The target is a bacterial P-II family nitrogen regulator: MKKIEAVIKPFKIDDVKDALGEMGIDGMTITEVKGHGRQKGHTELYRGAEYVVDFVPKVKIEMVVSEERVEEAVQAICAAARTGKVGDGKIFISPVEQVIRIRTGERDQDAI

The starting binder is a 112-residue nanobody, numbered sequentially rather than by an antibody scheme: EVQLVESGGGLVQAGGSLRLSCVASGITNDLGNMAWYRQPPGNERDWVATIAKKLELYADSVKGRFTVSRDNAKNTLYLQMNSLEPEDTATYYCWDKKNRIWGQGTLVTVSS

A model of the two together, with the target as the first chain:
Amino acid sequence: MKKIEAVIKPFKIDDVKDALGEMGIDGMTITEVKGHGRQKGHTELYRGAEYVVDFVPKVKIEMVVSEERVEEAVQAICAAARTGKVGDGKIFISPVEQVIRIRTGERDQDAI
Amino acid sequence: EVQLVESGGGLVQAGGSLRLSCVASGITNDLGNMAWYRQPPGNERDWVATIAKKLELYADSVKGRFTVSRDNAKNTLYLQMNSLEPEDTATYYCWDKKNRIWGQGTLVTVSS
Repeated sequence: MKKIEAVIKPFKIDDVKDALGEMGIDGMTITEVKGHGRQKGHTELYRGAEYVVDFVPKVKIEMVVSEERVEEAVQAICAAARTGKVGDGKIFISPVEQVIRIRTGERDQDAI
Repeated sequence: EVQLVESGGGLVQAGGSLRLSCVASGITNDLGNMAWYRQPPGNERDWVATIAKKLELYADSVKGRFTVSRDNAKNTLYLQMNSLEPEDTATYYCWDKKNRIWGQGTLVTVSS
């Protein structure tokens, strides 16, 4: 099992959610975040001095999928989130040892 | 009961094309969420393509060369494979996500 964390532009969250839902991925968590990377902040003036605003609003969407669905999920997220501009974001993939559904106690494949 | 039967595999030279078919029988209410997988000799089964109601997704290794489609009147899922490479040699399976069933597979061999 793998955890997928996608950090994407906020206005793309509905498109990503819809694409994942169409392929049968409905269990996901959303976190509002701020990112700093190649999409640098913008410059503002304050009392004659220039300031760089370093962090840009992003959304992190995360889910757990079985190994065989990882590439499919990644392709769906990329297709839905891509604009072709800097700041489109990144996807992080990490192993998950166990998943437990709190309501039923179902584990691993049965919990996702 | 639902059954999936793949056909159209065979031997083809590199650069050639094949069209695979997957005929669904039994309860035929969901050709709109199915996938193609392949298993190269001695390797694990890999995702190839997904067709759903509003999306078509492809693995990077087949993007631009393979096209998934369906004919609901014939209850048939297709995989058009163009510009075949020896690395495409595998047994190809269709997968019905709703009923969680595999077809028997059809062997594709691409010679150099």

The site is a largely helical surface where the target's acidic Glu22, Glu71 and Glu72 lie among Ala19, Met23, Arg69, Gln75 and Ala76. The nanobody meets it mainly through CDR2, with Lys97 of CDR3 and the framework residues Trp47, Asp60 and Lys63 alongside. All structures and binding outcomes here are computed, and none has been checked by experiment.

The first candidate has asparagine in place of Thr50, a CDR2 residue that rests against the target's Glu72 and hydrogen-bonds to it. This binder is predicted to fall far short of the starting design. No reliable complex emerges, although asparagine can also form hydrogen bonds, so threonine's compact, branched shape may matter.

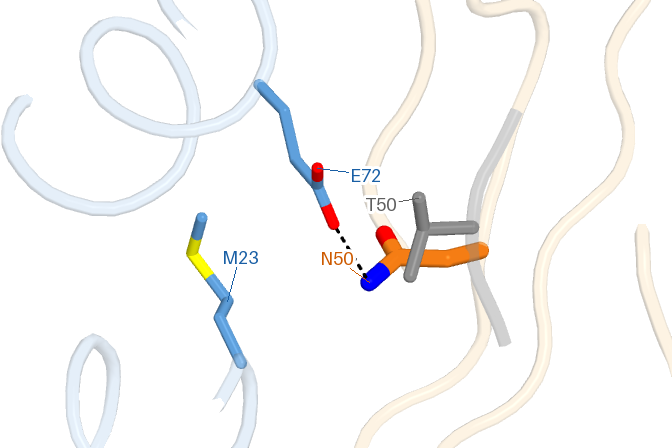
Asparagine (orange) in place of Thr50 (gray), with the target's Met23 and Glu72 (blue). Only one of the repeated predictions is pictured each time, with dashes for its possible hydrogen bonds; the discussion ignores those that don't recur across predictions.

Valine in place of Ala59 enlarges a CDR2 side chain that only grazes the target's Glu71. For predicted binding, the mutation is about neutral. Valine packs against Glu71 and the binder's Lys53 gains a backbone hydrogen bond to target Glu22, but Asp60 loses its own to Glu71, perhaps cancelling the gains.

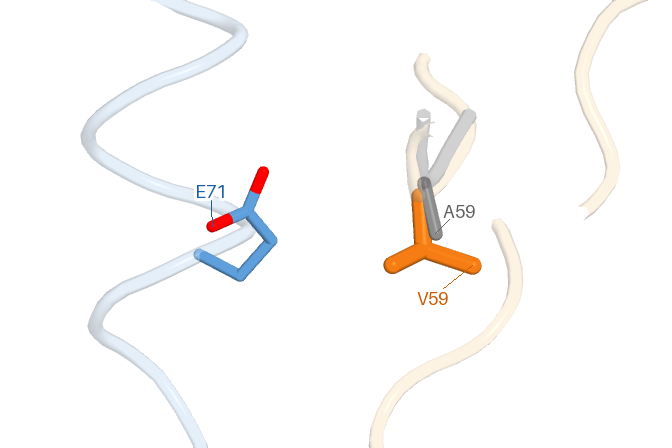
Valine in place of Ala59, beside the target's Glu71.

Next comes lysine in place of Ala52, which lies in CDR2 against the target's Glu22. Modelling suggests a large loss of affinity. The binder cannot be placed with confidence; lysine complements the glutamate's charge but probably needs more room than is available.

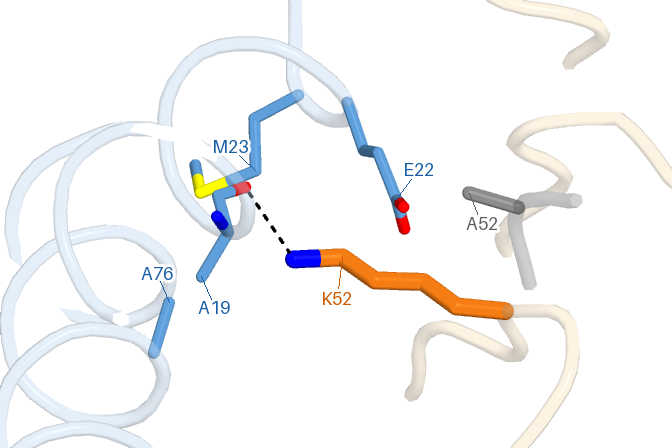
Lysine in place of Ala52, with the target's Ala19, Glu22, Met23 and Ala76.

Histidine in place of Thr50 again removes the hydroxyl-bearing partner of the target's Glu72. In prediction, this mutant looks like a long step backward. It has no dependable pose, plausibly because the ring does not fit threonine's space.

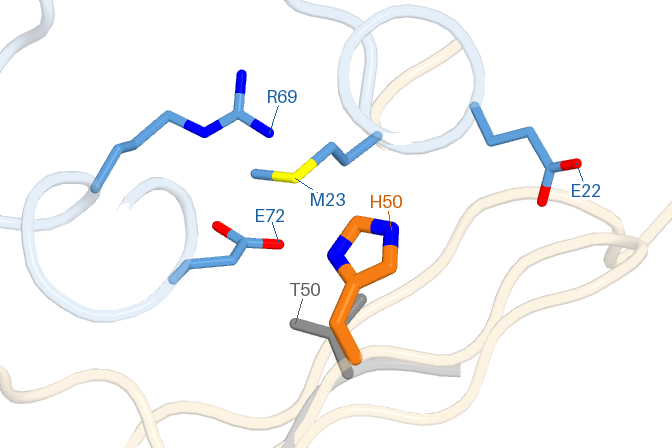
Histidine in place of Thr50, with the target's Glu22, Met23, Arg69 and Glu72.

Leucine in place of Ala59 revisits the glancing contact with the target's Glu71. With this mutation, the current lead is expected to be roughly matched. Like valine, leucine leans on Glu71 while the binder's Asp60 loses its backbone bond there, so added bulk seems to bring no net benefit.

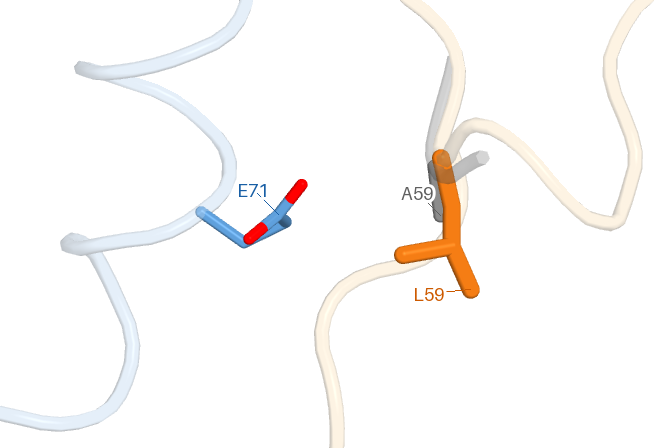
Leucine in place of Ala59, beside the target's Glu71.

Tryptophan in place of Lys53 alters a CDR2 residue that scarcely reaches the target's Glu22. The computed change in binding is a decrease. Trp53 makes a backbone hydrogen bond to Glu22, but the binder's Leu55 and Lys97 lose their packing on target Glu22 and Arg69, respectively. The large ring may unsettle the surrounding interface.

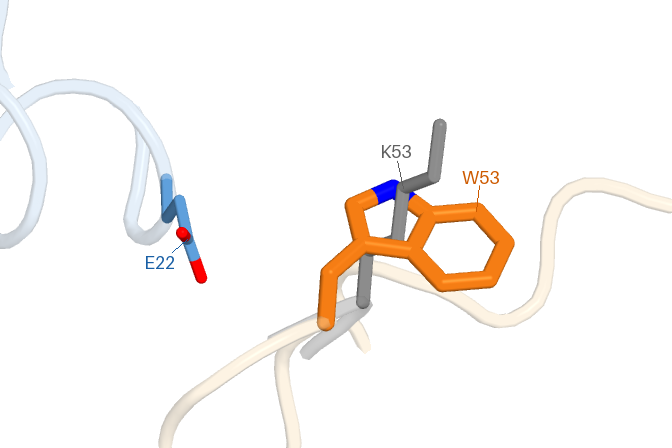
Tryptophan in place of Lys53, beside the target's Glu22.

Another candidate has glutamine in place of Leu57, which sits in CDR2 against the target's Gln75 and Ala76. It is predicted to underperform the current lead by a wide margin. No convincing complex forms, suggesting that this patch needs a nonpolar partner.

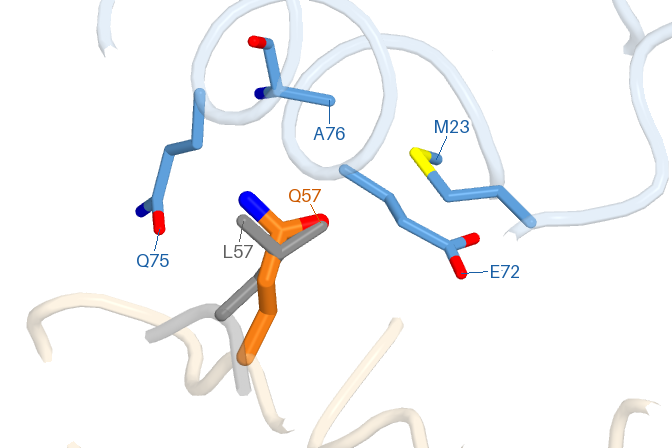
Glutamine in place of Leu57, with the target's Met23, Glu72, Gln75 and Ala76.

Tyrosine now stands in place of both Lys53, which brushes the target's Glu22, and Lys97, which touches its Gly24 and like-charged Arg69. For modelled binding, the pair is strongly detrimental. The pose is uncertain, and neither mutation can be blamed individually.

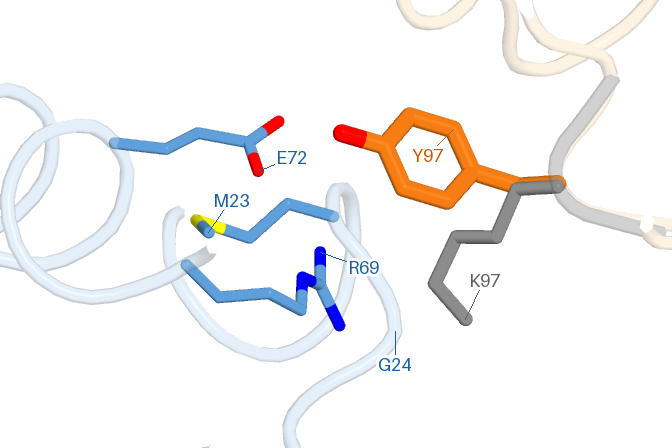
Tyrosine in place of Lys97, overlaid on the earlier design's pose, with the target's Met23, Gly24, Arg69 and Glu72.

Isoleucine in place of Thr50 comes together with arginine in place of Lys54. The threonine bonds to the target's Glu72, while the lysine, also in CDR2, meets its Glu22 through packing and a backbone hydrogen bond. Modelling indicates a steep fall in affinity. With no trustworthy pose, the two effects cannot be separated, and the starting design remains the lead.

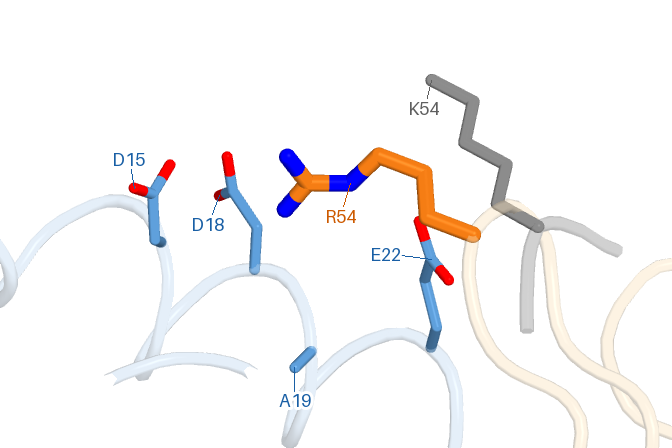
Arginine in place of Lys54, with the target's Asp15, Asp18, Ala19 and Glu22.

The next pair is alanine in place of Asn33, a CDR1 residue that skims the target's Glu22 and Met23, and asparagine in place of Lys54, which engages Glu22. This mutant looks like an improvement in predicted binding, and both mutations enter the current lead. Asn54 keeps lysine's contacts and adds a side-chain hydrogen bond to Glu22, which Ala33 only grazes. The binder's Lys53 gains a backbone bond to that glutamate, and Lys97 shifts its packing from target Arg69 to Met23. Better bonding and less charge repulsion may both help, but neither mutation is tested alone.

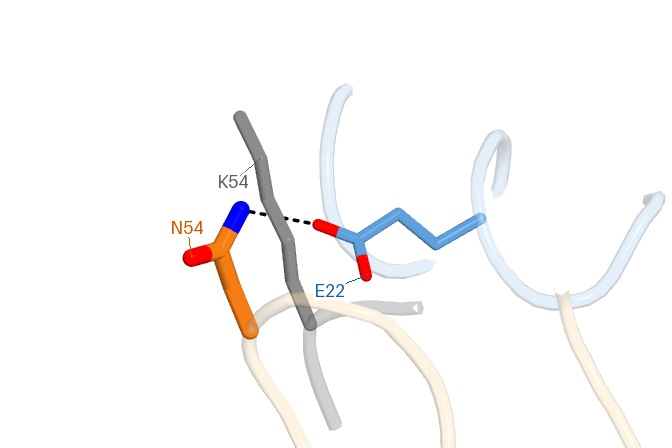
Asparagine in place of Lys54, beside the target's Glu22.

Arginine in place of Lys53 changes a residue now linked to the target's Glu22 by a backbone hydrogen bond. With this exchange, the current lead is expected to be about equalled. The bond and the positive charge both persist, which probably explains the tie, and lysine stays.

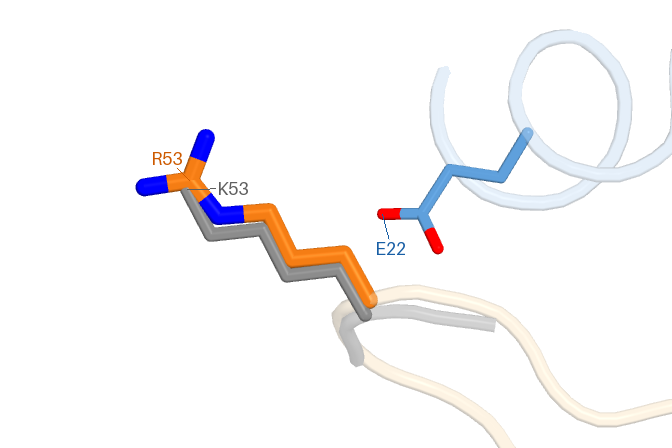
Arginine in place of Lys53, beside the target's Glu22.

Phenylalanine in place of Leu55 enlarges the CDR2 side chain covering the target's Ala19 and Glu22. The computed effect is a decrease in binding. The ring keeps both contacts and also reaches target Met23, but the binder's Asn54 loses its backbone bond to Glu22. The extra contact may come at the expense of the loop's fit.

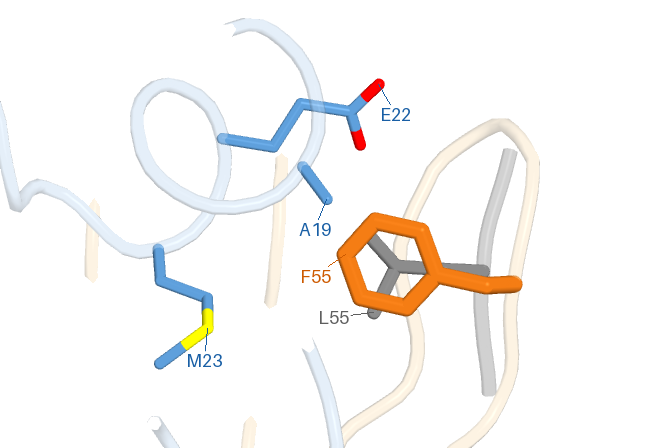
Phenylalanine in place of Leu55, with the target's Ala19, Glu22 and Met23.

Tyrosine in place of Lys97 is then tried alone, where the lysine now rests on the target's Met23. This binder is predicted to outbind the current lead, and replaces it. Tyr97 packs against target Met23 and Glu72 and hydrogen-bonds to the latter, as does the framework's Tyr37. The binder's Ala33 settles onto target Glu22 and Leu57 onto Met23, although Thr50 loses its bond to Glu72 and Asn54 its bonds to Glu22. Tyrosine likely suits this spot by offering a ring to the methionine and a hydroxyl to the carboxylate. Its earlier poor showing may reflect the accompanying Tyr53 or the different background.

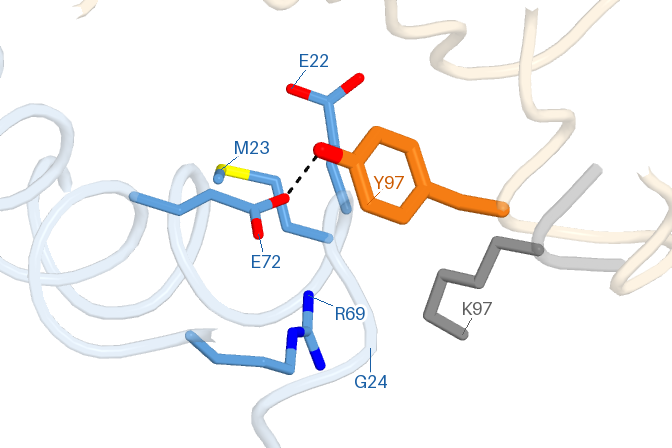
Tyrosine in place of Lys97, with the target's Glu22, Met23, Gly24, Arg69 and Glu72.

Aspartate in place of Thr50 changes a residue that now lies against the target's Met23. For predicted binding, this is severely detrimental. No credible pose remains, probably because a carboxylate is poorly accommodated near that methionine and the target's acidic Glu72.

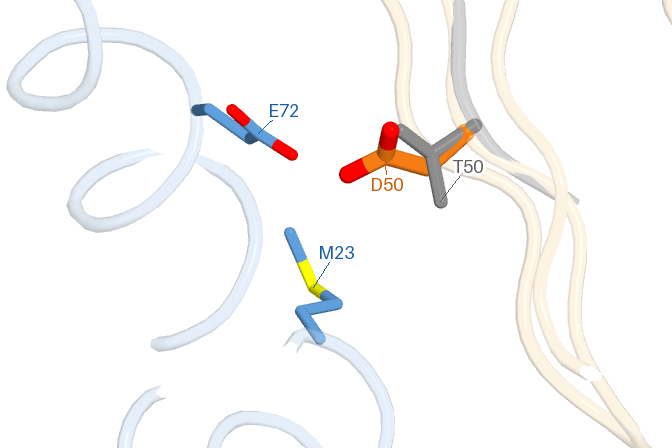
Aspartate in place of Thr50, overlaid on the earlier design's pose, with the target's Met23 and Glu72.

Threonine in place of Ala52 adds a hydroxyl and a methyl to the side chain touching the target's Glu22. Modelling suggests a gain in affinity, and the mutation is kept. Thr52 packs against target Met23, while the binder's Leu55 moves from target Ala19 to Ala79 and Ala80. Tyr97 loses its packing on Glu72 but keeps the hydrogen bond. Unlike lysine, threonine seems small enough to fit while extending the nonpolar contact.

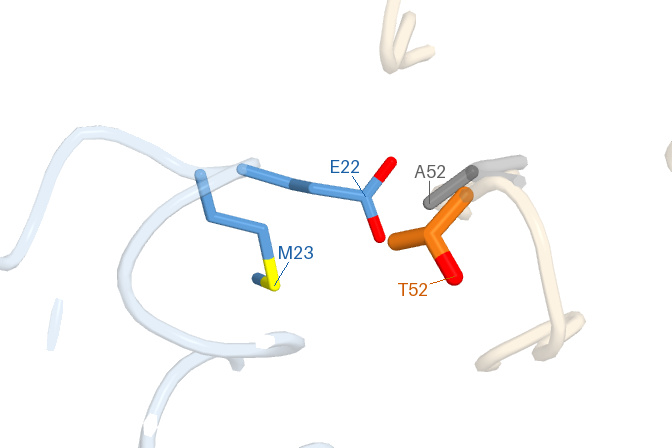
Threonine in place of Ala52, with the target's Glu22 and Met23.

Isoleucine in place of Thr50, this time alone, again alters a neighbour of the target's Met23. In prediction, the mutant looks like a step backward. Ile50 touches target Met23 and Glu72, and the binder's Tyr58 gains a backbone bond to Gln75. However, the framework's Tyr37, Asp60 and Lys63 lose hydrogen bonds to target Glu72, Glu71 and Gln75, respectively. Even this modest enlargement may displace the framework.

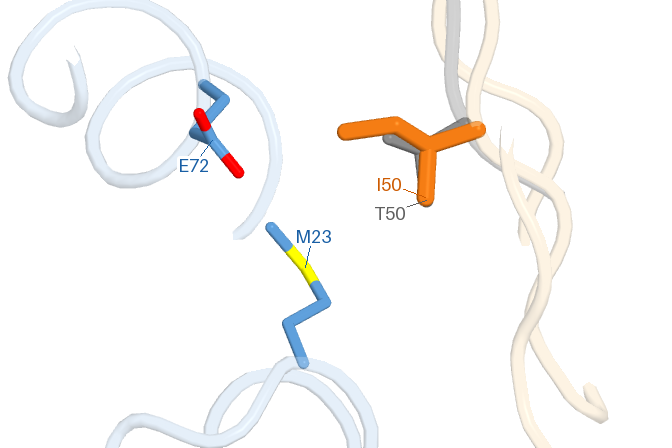
Isoleucine in place of Thr50, with the target's Met23 and Glu72.

The best design overall has alanine in place of Asn33, threonine in place of Ala52, asparagine in place of Lys54 and tyrosine in place of Lys97. Its interface is confidently modelled, and it is predicted to bind far better than the starting nanobody.

Its sequence is: EVQLVESGGGLVQAGGSLRLSCVASGITNDLGAMAWYRQPPGNERDWVATITKNLELYADSVKGRFTVSRDNAKNTLYLQMNSLEPEDTATYYCWDYKNRIWGQGTLVTVSS

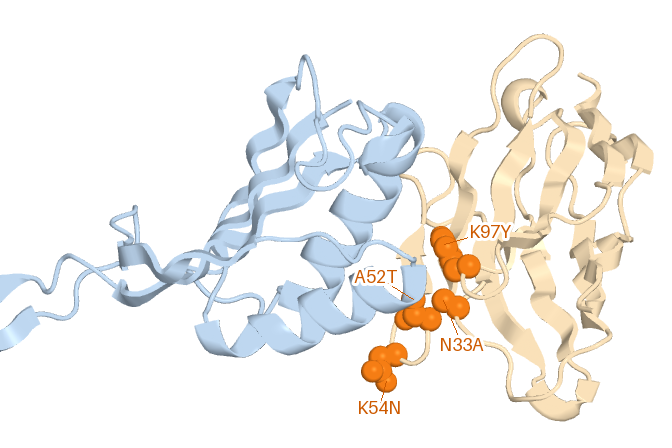
The final complex, with the target pale blue, the binder pale orange and the mutated side chains as orange spheres.

Against this target, the predictions favor a binder that packs around Met23 and offers hydrogen bonds to the nearby glutamates. The binder's Thr50, Thr52, Leu57 and Tyr97 surround the methionine, and Leu55 covers target Ala79 and Ala80. Tyr37 and Tyr97 bond to target Glu72, while Trp47, Asp60 and Lys63 hold the region around target Glu71 and Gln75. The preferred side chains are compact threonines at binder positions 50 and 52, leucines at 55 and 57, and tyrosine at 97, with Ala33 and Asn54 supported only as a pair. Position 53 accepts lysine or arginine, and position 59 alanine, valine or leucine. The predictions argue against every tested replacement of Thr50, lysine at 52, large aromatic rings at 53 or 55, and a polar amide at 57.